Substitutions in a minibinder against a Shewanella DUF6950 family protein

The target was a DUF6950 family protein from Shewanella, possibly a single domain of it: MNEKESVHLFEVLERYNNQPLVYGKRDCHLLFLTVYKYDDILSKLENRYTTISGGLRVATRLFNDDQIAWKNMDQMLAEEFSEVDISGYLQLGDCVYDRKSRVVGIVTYDGIFWATRVVNNIYTLGDDCCFTLTSWGNINEKALNGFRAYRKNREV

The starting design was a 67-residue minibinder: MPSAKMGGRPLTPEEERQRFRFFVRMAVGLYKRFLEEMRRASGEDREAVLRRFLIQLRELIDRYLER

The predicted pose of the binder on its target:
Amino acid sequence: MNEKESVHLFEVLERYNNQPLVYGKRDCHLLFLTVYKYDDILSKLENRYTTISGGLRVATRLFNDDQIAWKNMDQMLAEEFSEVDISGYLQLGDCVYDRKSRVVGIVTYDGIFWATRVVNNIYTLGDDCCFTLTSWGNINEKALNGFRAYRKNREV
Amino acid sequence: MPSAKMGGRPLTPEEERQRFRFFVRMAVGLYKRFLEEMRRASGEDREAVLRRFLIQLRELIDRYLER
Repeated sequence: MNEKESVHLFEVLERYNNQPLVYGKRDCHLLFLTVYKYDDILSKLENRYTTISGGLRVATRLFNDDQIAWKNMDQMLAEEFSEVDISGYLQLGDCVYDRKSRVVGIVTYDGIFWATRVVNNIYTLGDDCCFTLTSWGNINEKALNGFRAYRKNREV
Repeated sequence: MPSAKMGGRPLTPEEERQRFRFFVRMAVGLYKRFLEEMRRASGEDREAVLRRFLIQLRELIDRYLER
């Protein structure tokens, strides 16, 4: 990650830090879109929904109407990211994602930045979640079962 | 020090403390990673590890001082 990208990343994380998860304002998908500068998509989704299902409906309509090739997180990760070994050496700006829980996290120097909690050894989302940085020593390794790690491809 | 802002307004004292804490956590995490990398590095790789750490630390400091 170059200097301009890292400055942007830290600016975004500082803005999200200790803020509640609010669908349509500060959530895992909006964090992802903001960090990786999907600004066109972000501008069309932000403030347009208040629930997960509402967000899925808005995204589906916009992607079909505005000629955007991606329809969901899985497609964006498959087309513009490369999977990396989550138990290996993760880099600043990598993301972790679990399709079942829909939790997205951003890798930093001091752990994973996300809005989640652990319930029965599973990272989950809830209306009472806040975006926080979980240090490497406090990551529940069993709860990461099912997460995959991704690094954004360099563009020409 | 440059003006510290969130959303174009000055930060409160509590917001300033949280911003500094976040910076310190990043700096400490970066240093711990550097120590681990130095422990694994051998020979000429050590200079590259140190240089990368110093560049990344400068980026953290610059980010903190500009906001």

All structures and binding outcomes described here were computational predictions, and none was measured.

Binding was first evaluated for R63L, which was predicted to hurt it. In the binder's second helix, R63 had rested against target F10 and E11 and formed a salt bridge with E14. Leucine kept only the F10 contact, probably because it was shorter and had no charge to offer the glutamates.

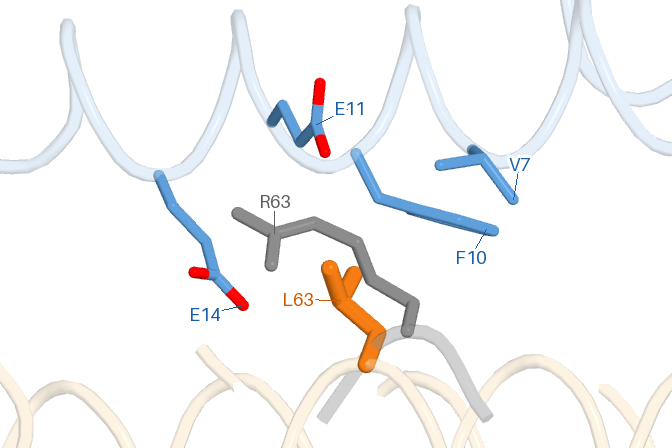
R63L near target V7, F10, E11 and E14, with the old side chain gray, the new one orange and target residues blue. Each close-up shows one of several predicted models, with close polar atoms joined by dashes; some don't hold up in repeat predictions, and the text doesn't count them.

Predicted binding strength for Q18L/R33L, both in the first helix, was far lower than for the running best, still the starting design. Q18 had hydrogen-bonded to target N18, while R33 had lain against target Y89 and hydrogen-bonded to it and to the L90 backbone. Leucine side chains cannot make such bonds. The binder adopted another pose, with L18 against target V7 and F10 and L33 against Y123, and neither substitution could be blamed alone.

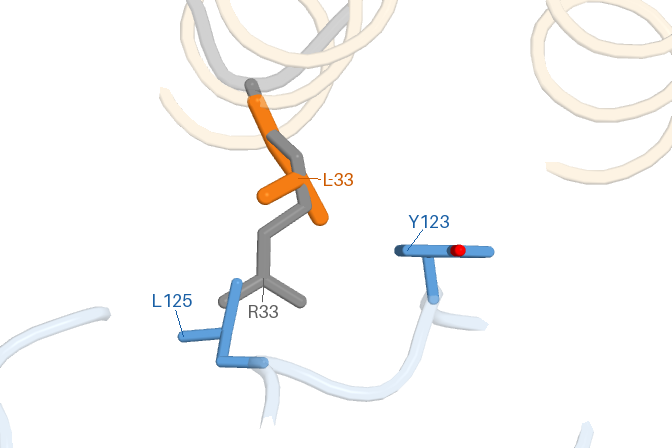
Overlay for R33L, with target Y123 and L125.

Against the running best, R33H was predicted to leave a poorer binder. Histidine only grazed target Y89, suggesting that it lacked the reach of arginine, and binder E37 lost its hold on that tyrosine too. New contacts from binder F22 to target L133 and from binder R40 to Y89 apparently did not compensate.

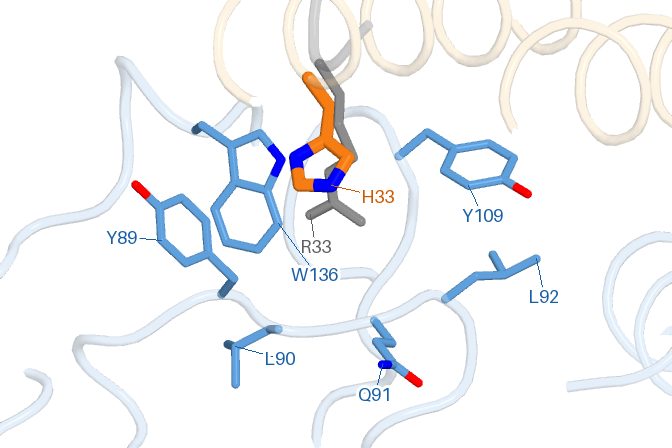
R33H among target Y89, L90, Q91, L92, Y109 and W136.

The F22H/L30K variant was expected to bind far less tightly than the running best. In the first helix, F22 had contacted target L13, E14, N17 and F113, and L30 had covered target Y109. The binder shifted so that H22 met target F10 and K30 paired with E14. Making two hydrophobic contact residues polar plausibly undermined the original pose, though their separate effects were unknown.

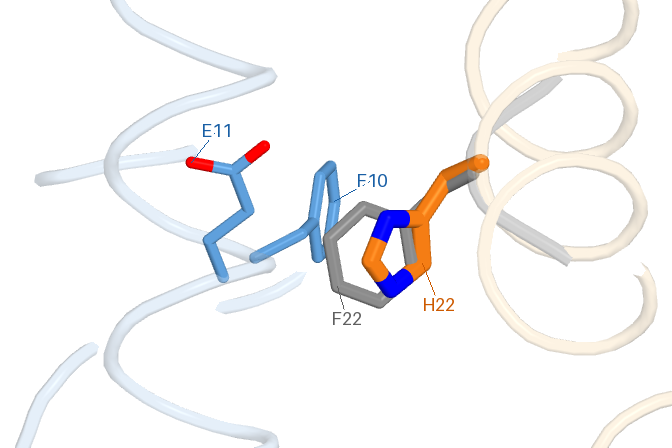
Overlay for F22H, with target F10 and E11.

In predicted binding, the M26E variant was severely impaired. M26 had extended from the first helix into a site formed by target F10, T108, Y109, D110 and L133. Glutamate would have put a negative charge among largely nonpolar groups and beside an aspartate. Consistent with that mismatch, the binder was repositioned and E26 merely brushed target N17.

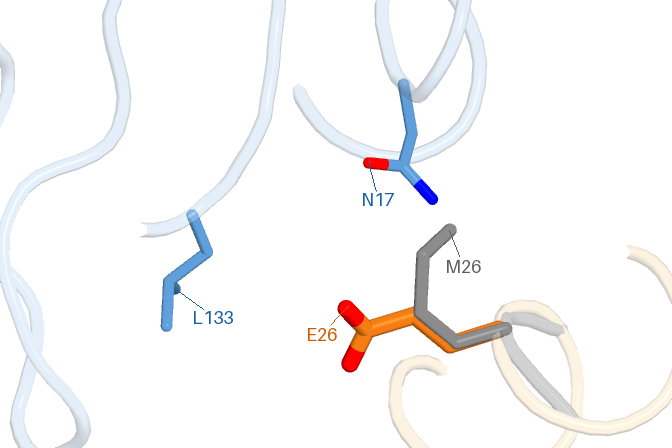
Overlay for M26E, with target N17 and L133.

M26H/R33M strongly disfavored binding in the prediction. No reliable pose emerged, so no new contacts could be assigned. The pair placed a polar ring at the methionine position and removed the arginine that had bonded to target Y89 and L90, and either change could have contributed.

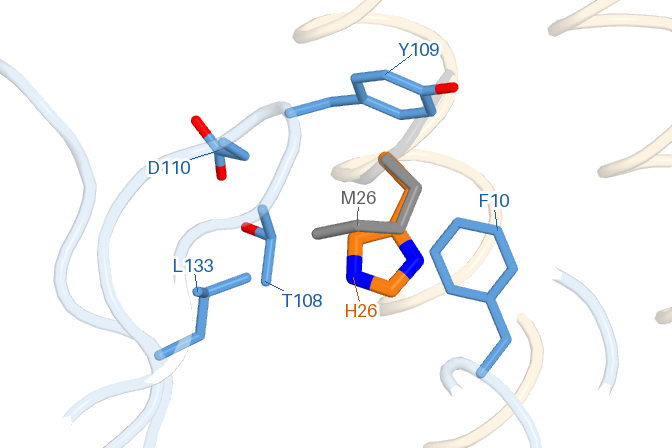
Overlay for M26H, with target F10, T108, Y109, D110 and L133.

Evaluation of R63W indicated that it helped predicted binding. Tryptophan gave up the salt bridge to target E14 but spread across V7, F10, E11 and E14 on the target helix. Its broad ring apparently covered enough surface to outweigh that loss, as leucine had not, even though binder F22 and L60 shed some contacts. This variant became the running best.

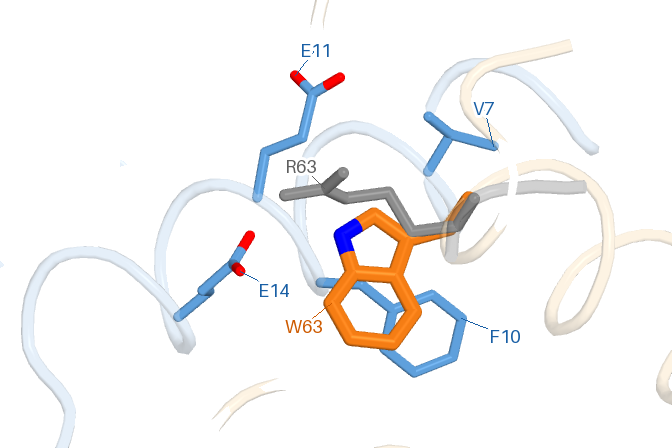
R63W beside target V7, F10, E11 and E14.

Computed binding strength for F22Y/L60A was far below that of the running best. F22 had been lying against target L13, and L60, in the second helix, against target F10. The variant had no dependable pose. The added hydroxyl may have fitted badly, or alanine may have left a gap over F10, but the pair did not distinguish these explanations.

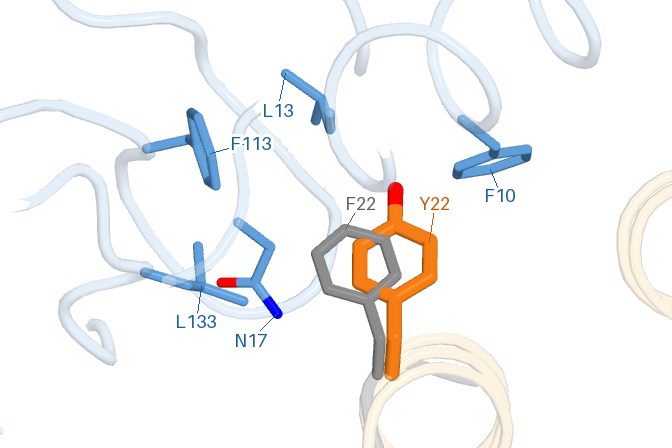
Overlay for F22Y, with target F10, L13, N17, F113 and L133.

F53Y was predicted to leave binding essentially unchanged. Neither ring at this second-helix position made a persistent contact with the target, so the hydroxyl had little opportunity to matter. The substitution was not retained.

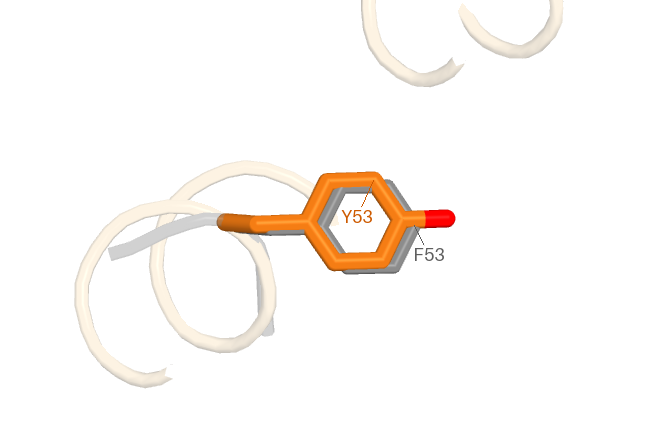
F53Y, with no target residue near enough to be drawn.

The R40Q/R58K variant was expected to bind about as well as the running best. In the first helix, R40 had only skimmed target Y89, whereas glutamine lay against it and formed a hydrogen bond. In the second, lysine made a salt bridge to target E3 where R58 had lacked a stable partner. These added contacts brought no evident benefit, and neither substitution was kept.

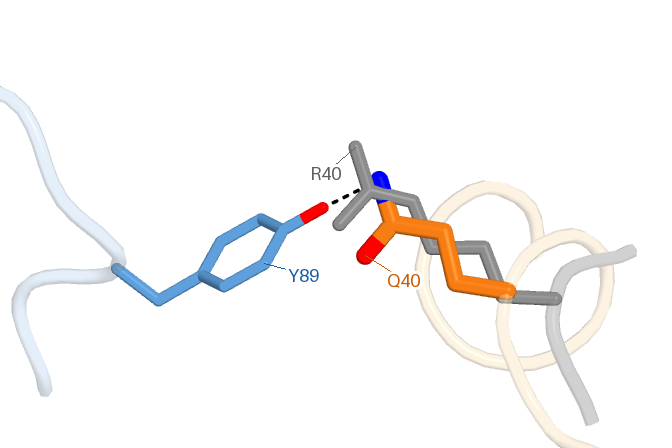
R40Q beside target Y89.

In modelled binding, the M26F variant was about unchanged. Phenylalanine preserved the contacts with target F10, T108, Y109 and L133 and exchanged D110 for L13. Elsewhere, binder Q18 gained hydrogen bonds while E59 and W63 each gave up an interaction. The site thus seemed to accept another large hydrophobic side chain, but methionine stayed in the running best.

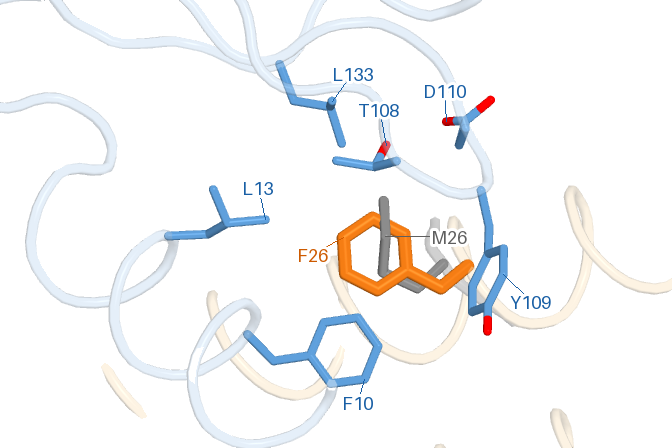
M26F among target F10, L13, T108, Y109, D110 and L133.

E59P/D62R, in the second helix, was predicted to favor binding. Both original acids had sat close to the like-charged target E3, although E59 had also hydrogen-bonded to target S6. P59 now nestled against E3 and S6, while R62 formed a salt bridge with E3 and touched target V7. Binder R58 also paired with E3, and W63 gained a hydrogen bond to target E14 while leaving V7. Replacing repulsion with attraction was a likely explanation, though neither substitution was tested alone. Both joined R63W in the running best.

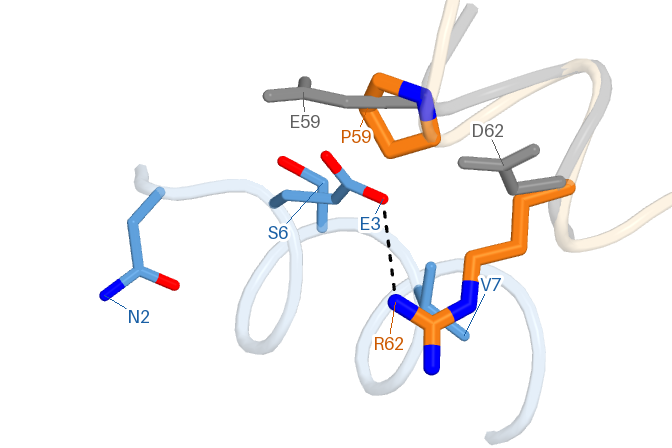
E59P/D62R near target N2, E3, S6 and V7.

Binding was next evaluated for L60Q, which hurt it in the prediction. Leucine had rested on target F10, but the glutamine variant settled in a different pose, with Q60 scarcely reaching target N17. A polar amide was presumably a poor partner for the F10 ring.

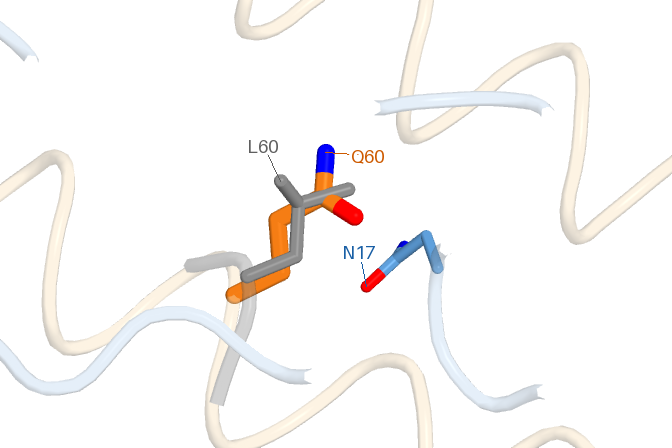
Overlay for L60Q, with target N17.

Predicted binding strength for R33K seemed level with the running best. Lysine maintained none of the contacts that arginine had made with target Y89 and L90, so the contacts did not explain the result. Length or positive charge may have mattered more than those particular bonds, although histidine had been tested in an earlier background. R33 was retained.

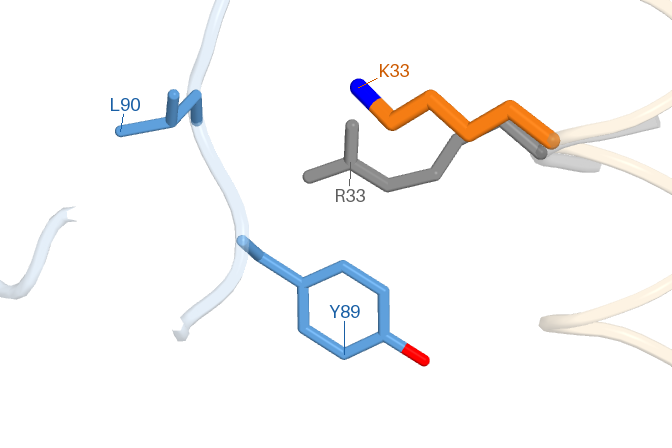
R33K near target Y89 and L90.

Against the running best, M26R/R58N was predicted to give a much poorer binder. No pose could be assigned with confidence. The pair introduced a charge at the position facing target F10, Y109 and L133 and removed the R58 salt bridge to target E3. The M26E result cast suspicion on the first change, but its effect was not isolated.

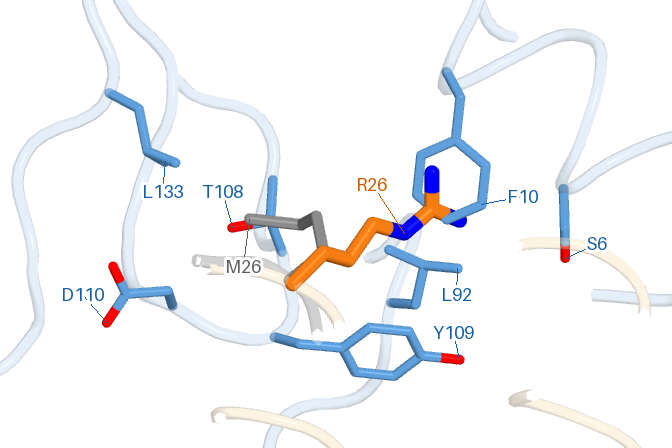
Overlay for M26R, with target S6, F10, L92, T108, Y109, D110 and L133.

The W63R reversion was expected to bind less tightly than the running best. Arginine still touched target F10 and E11 and restored its salt bridge to E14, replacing the packing and hydrogen bond that tryptophan had made there. However, binder R67 lost its own salt bridge to E14, and binder F22 left target L133. The broad ring again appeared more useful here than a charge.

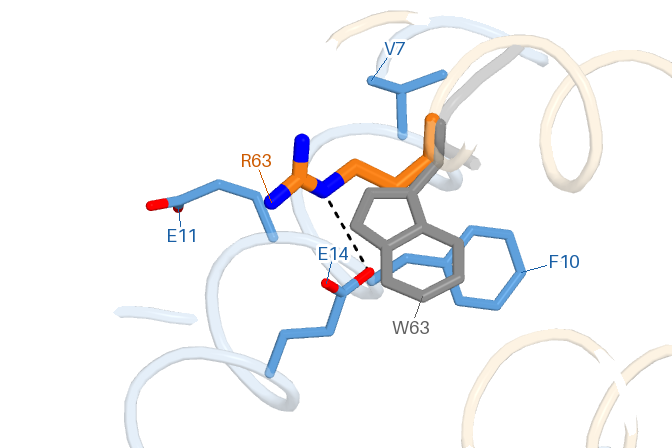
W63R beside target V7, F10, E11 and E14.

As for computed binding, the R58K variant was roughly unchanged. Lysine reproduced both the packing and the salt bridge that arginine had made with target E3, suggesting that either cation would serve. The salt bridge from binder R67 to target E14 disappeared without evident cost. Arginine remained in place.

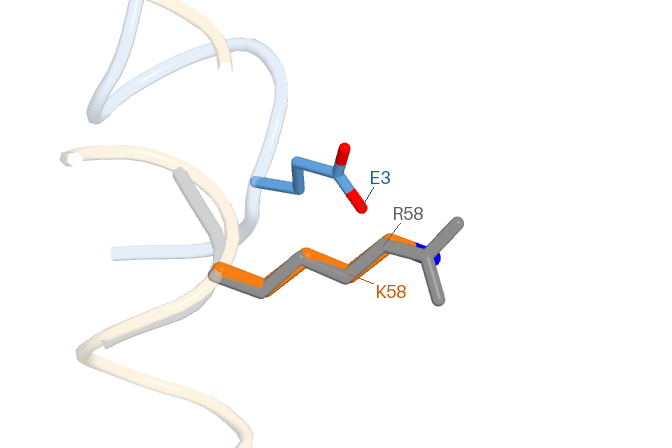
R58K beside target E3.

E37D, in the first helix, had a roughly neutral influence on predicted binding. Glutamate had made only a glancing contact with target Y89, whereas aspartate hydrogen-bonded to it, and the link from binder R67 to target E14 was again absent. As with R40Q/R58K, an extra bond to Y89 came with no clear gain, and the substitution was not adopted.

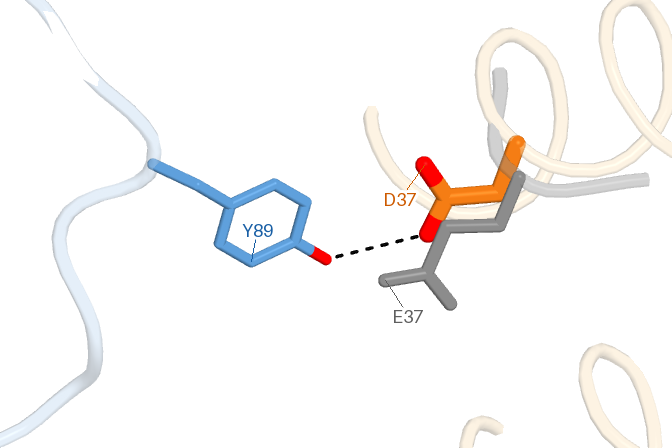
E37D beside target Y89.

The best design overall carried E59P/D62R/R63W, had a confidently modelled interface and was predicted to bind far better than the starting design: MPSAKMGGRPLTPEEERQRFRFFVRMAVGLYKRFLEEMRRASGEDREAVLRRFLIQLRPLIRWYLER

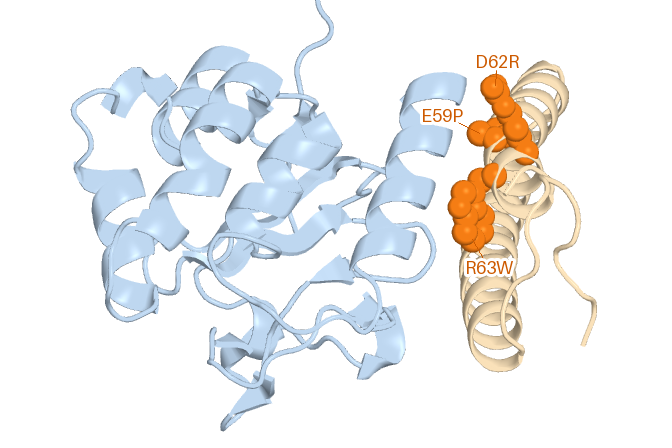
The final complex, with the target pale blue, the binder pale orange and the side chains that differ from the start as orange spheres.

The predictions favored a hydrophobic center with complementary charges around it. Binder position 26 suited methionine or phenylalanine against target F10, Y109 and L133, position 60 suited leucine against F10, and position 63 preferred tryptophan to arginine or leucine along the target helix. Binder F22 and L30 completed this surface, although they were changed only in pairs. Near target E3, the favored arrangement was proline at 59, arginine at 62 and either arginine or lysine at 58. Position 33 accepted arginine or lysine, while binder R19 and R25, never varied, formed salt bridges with target E14 and D110.

The predictions argued against polar or charged side chains in the hydrophobic center, histidine at 33 and the pair of acids facing target E3. Additional hydrogen bonds to target Y89 offered no clear advantage.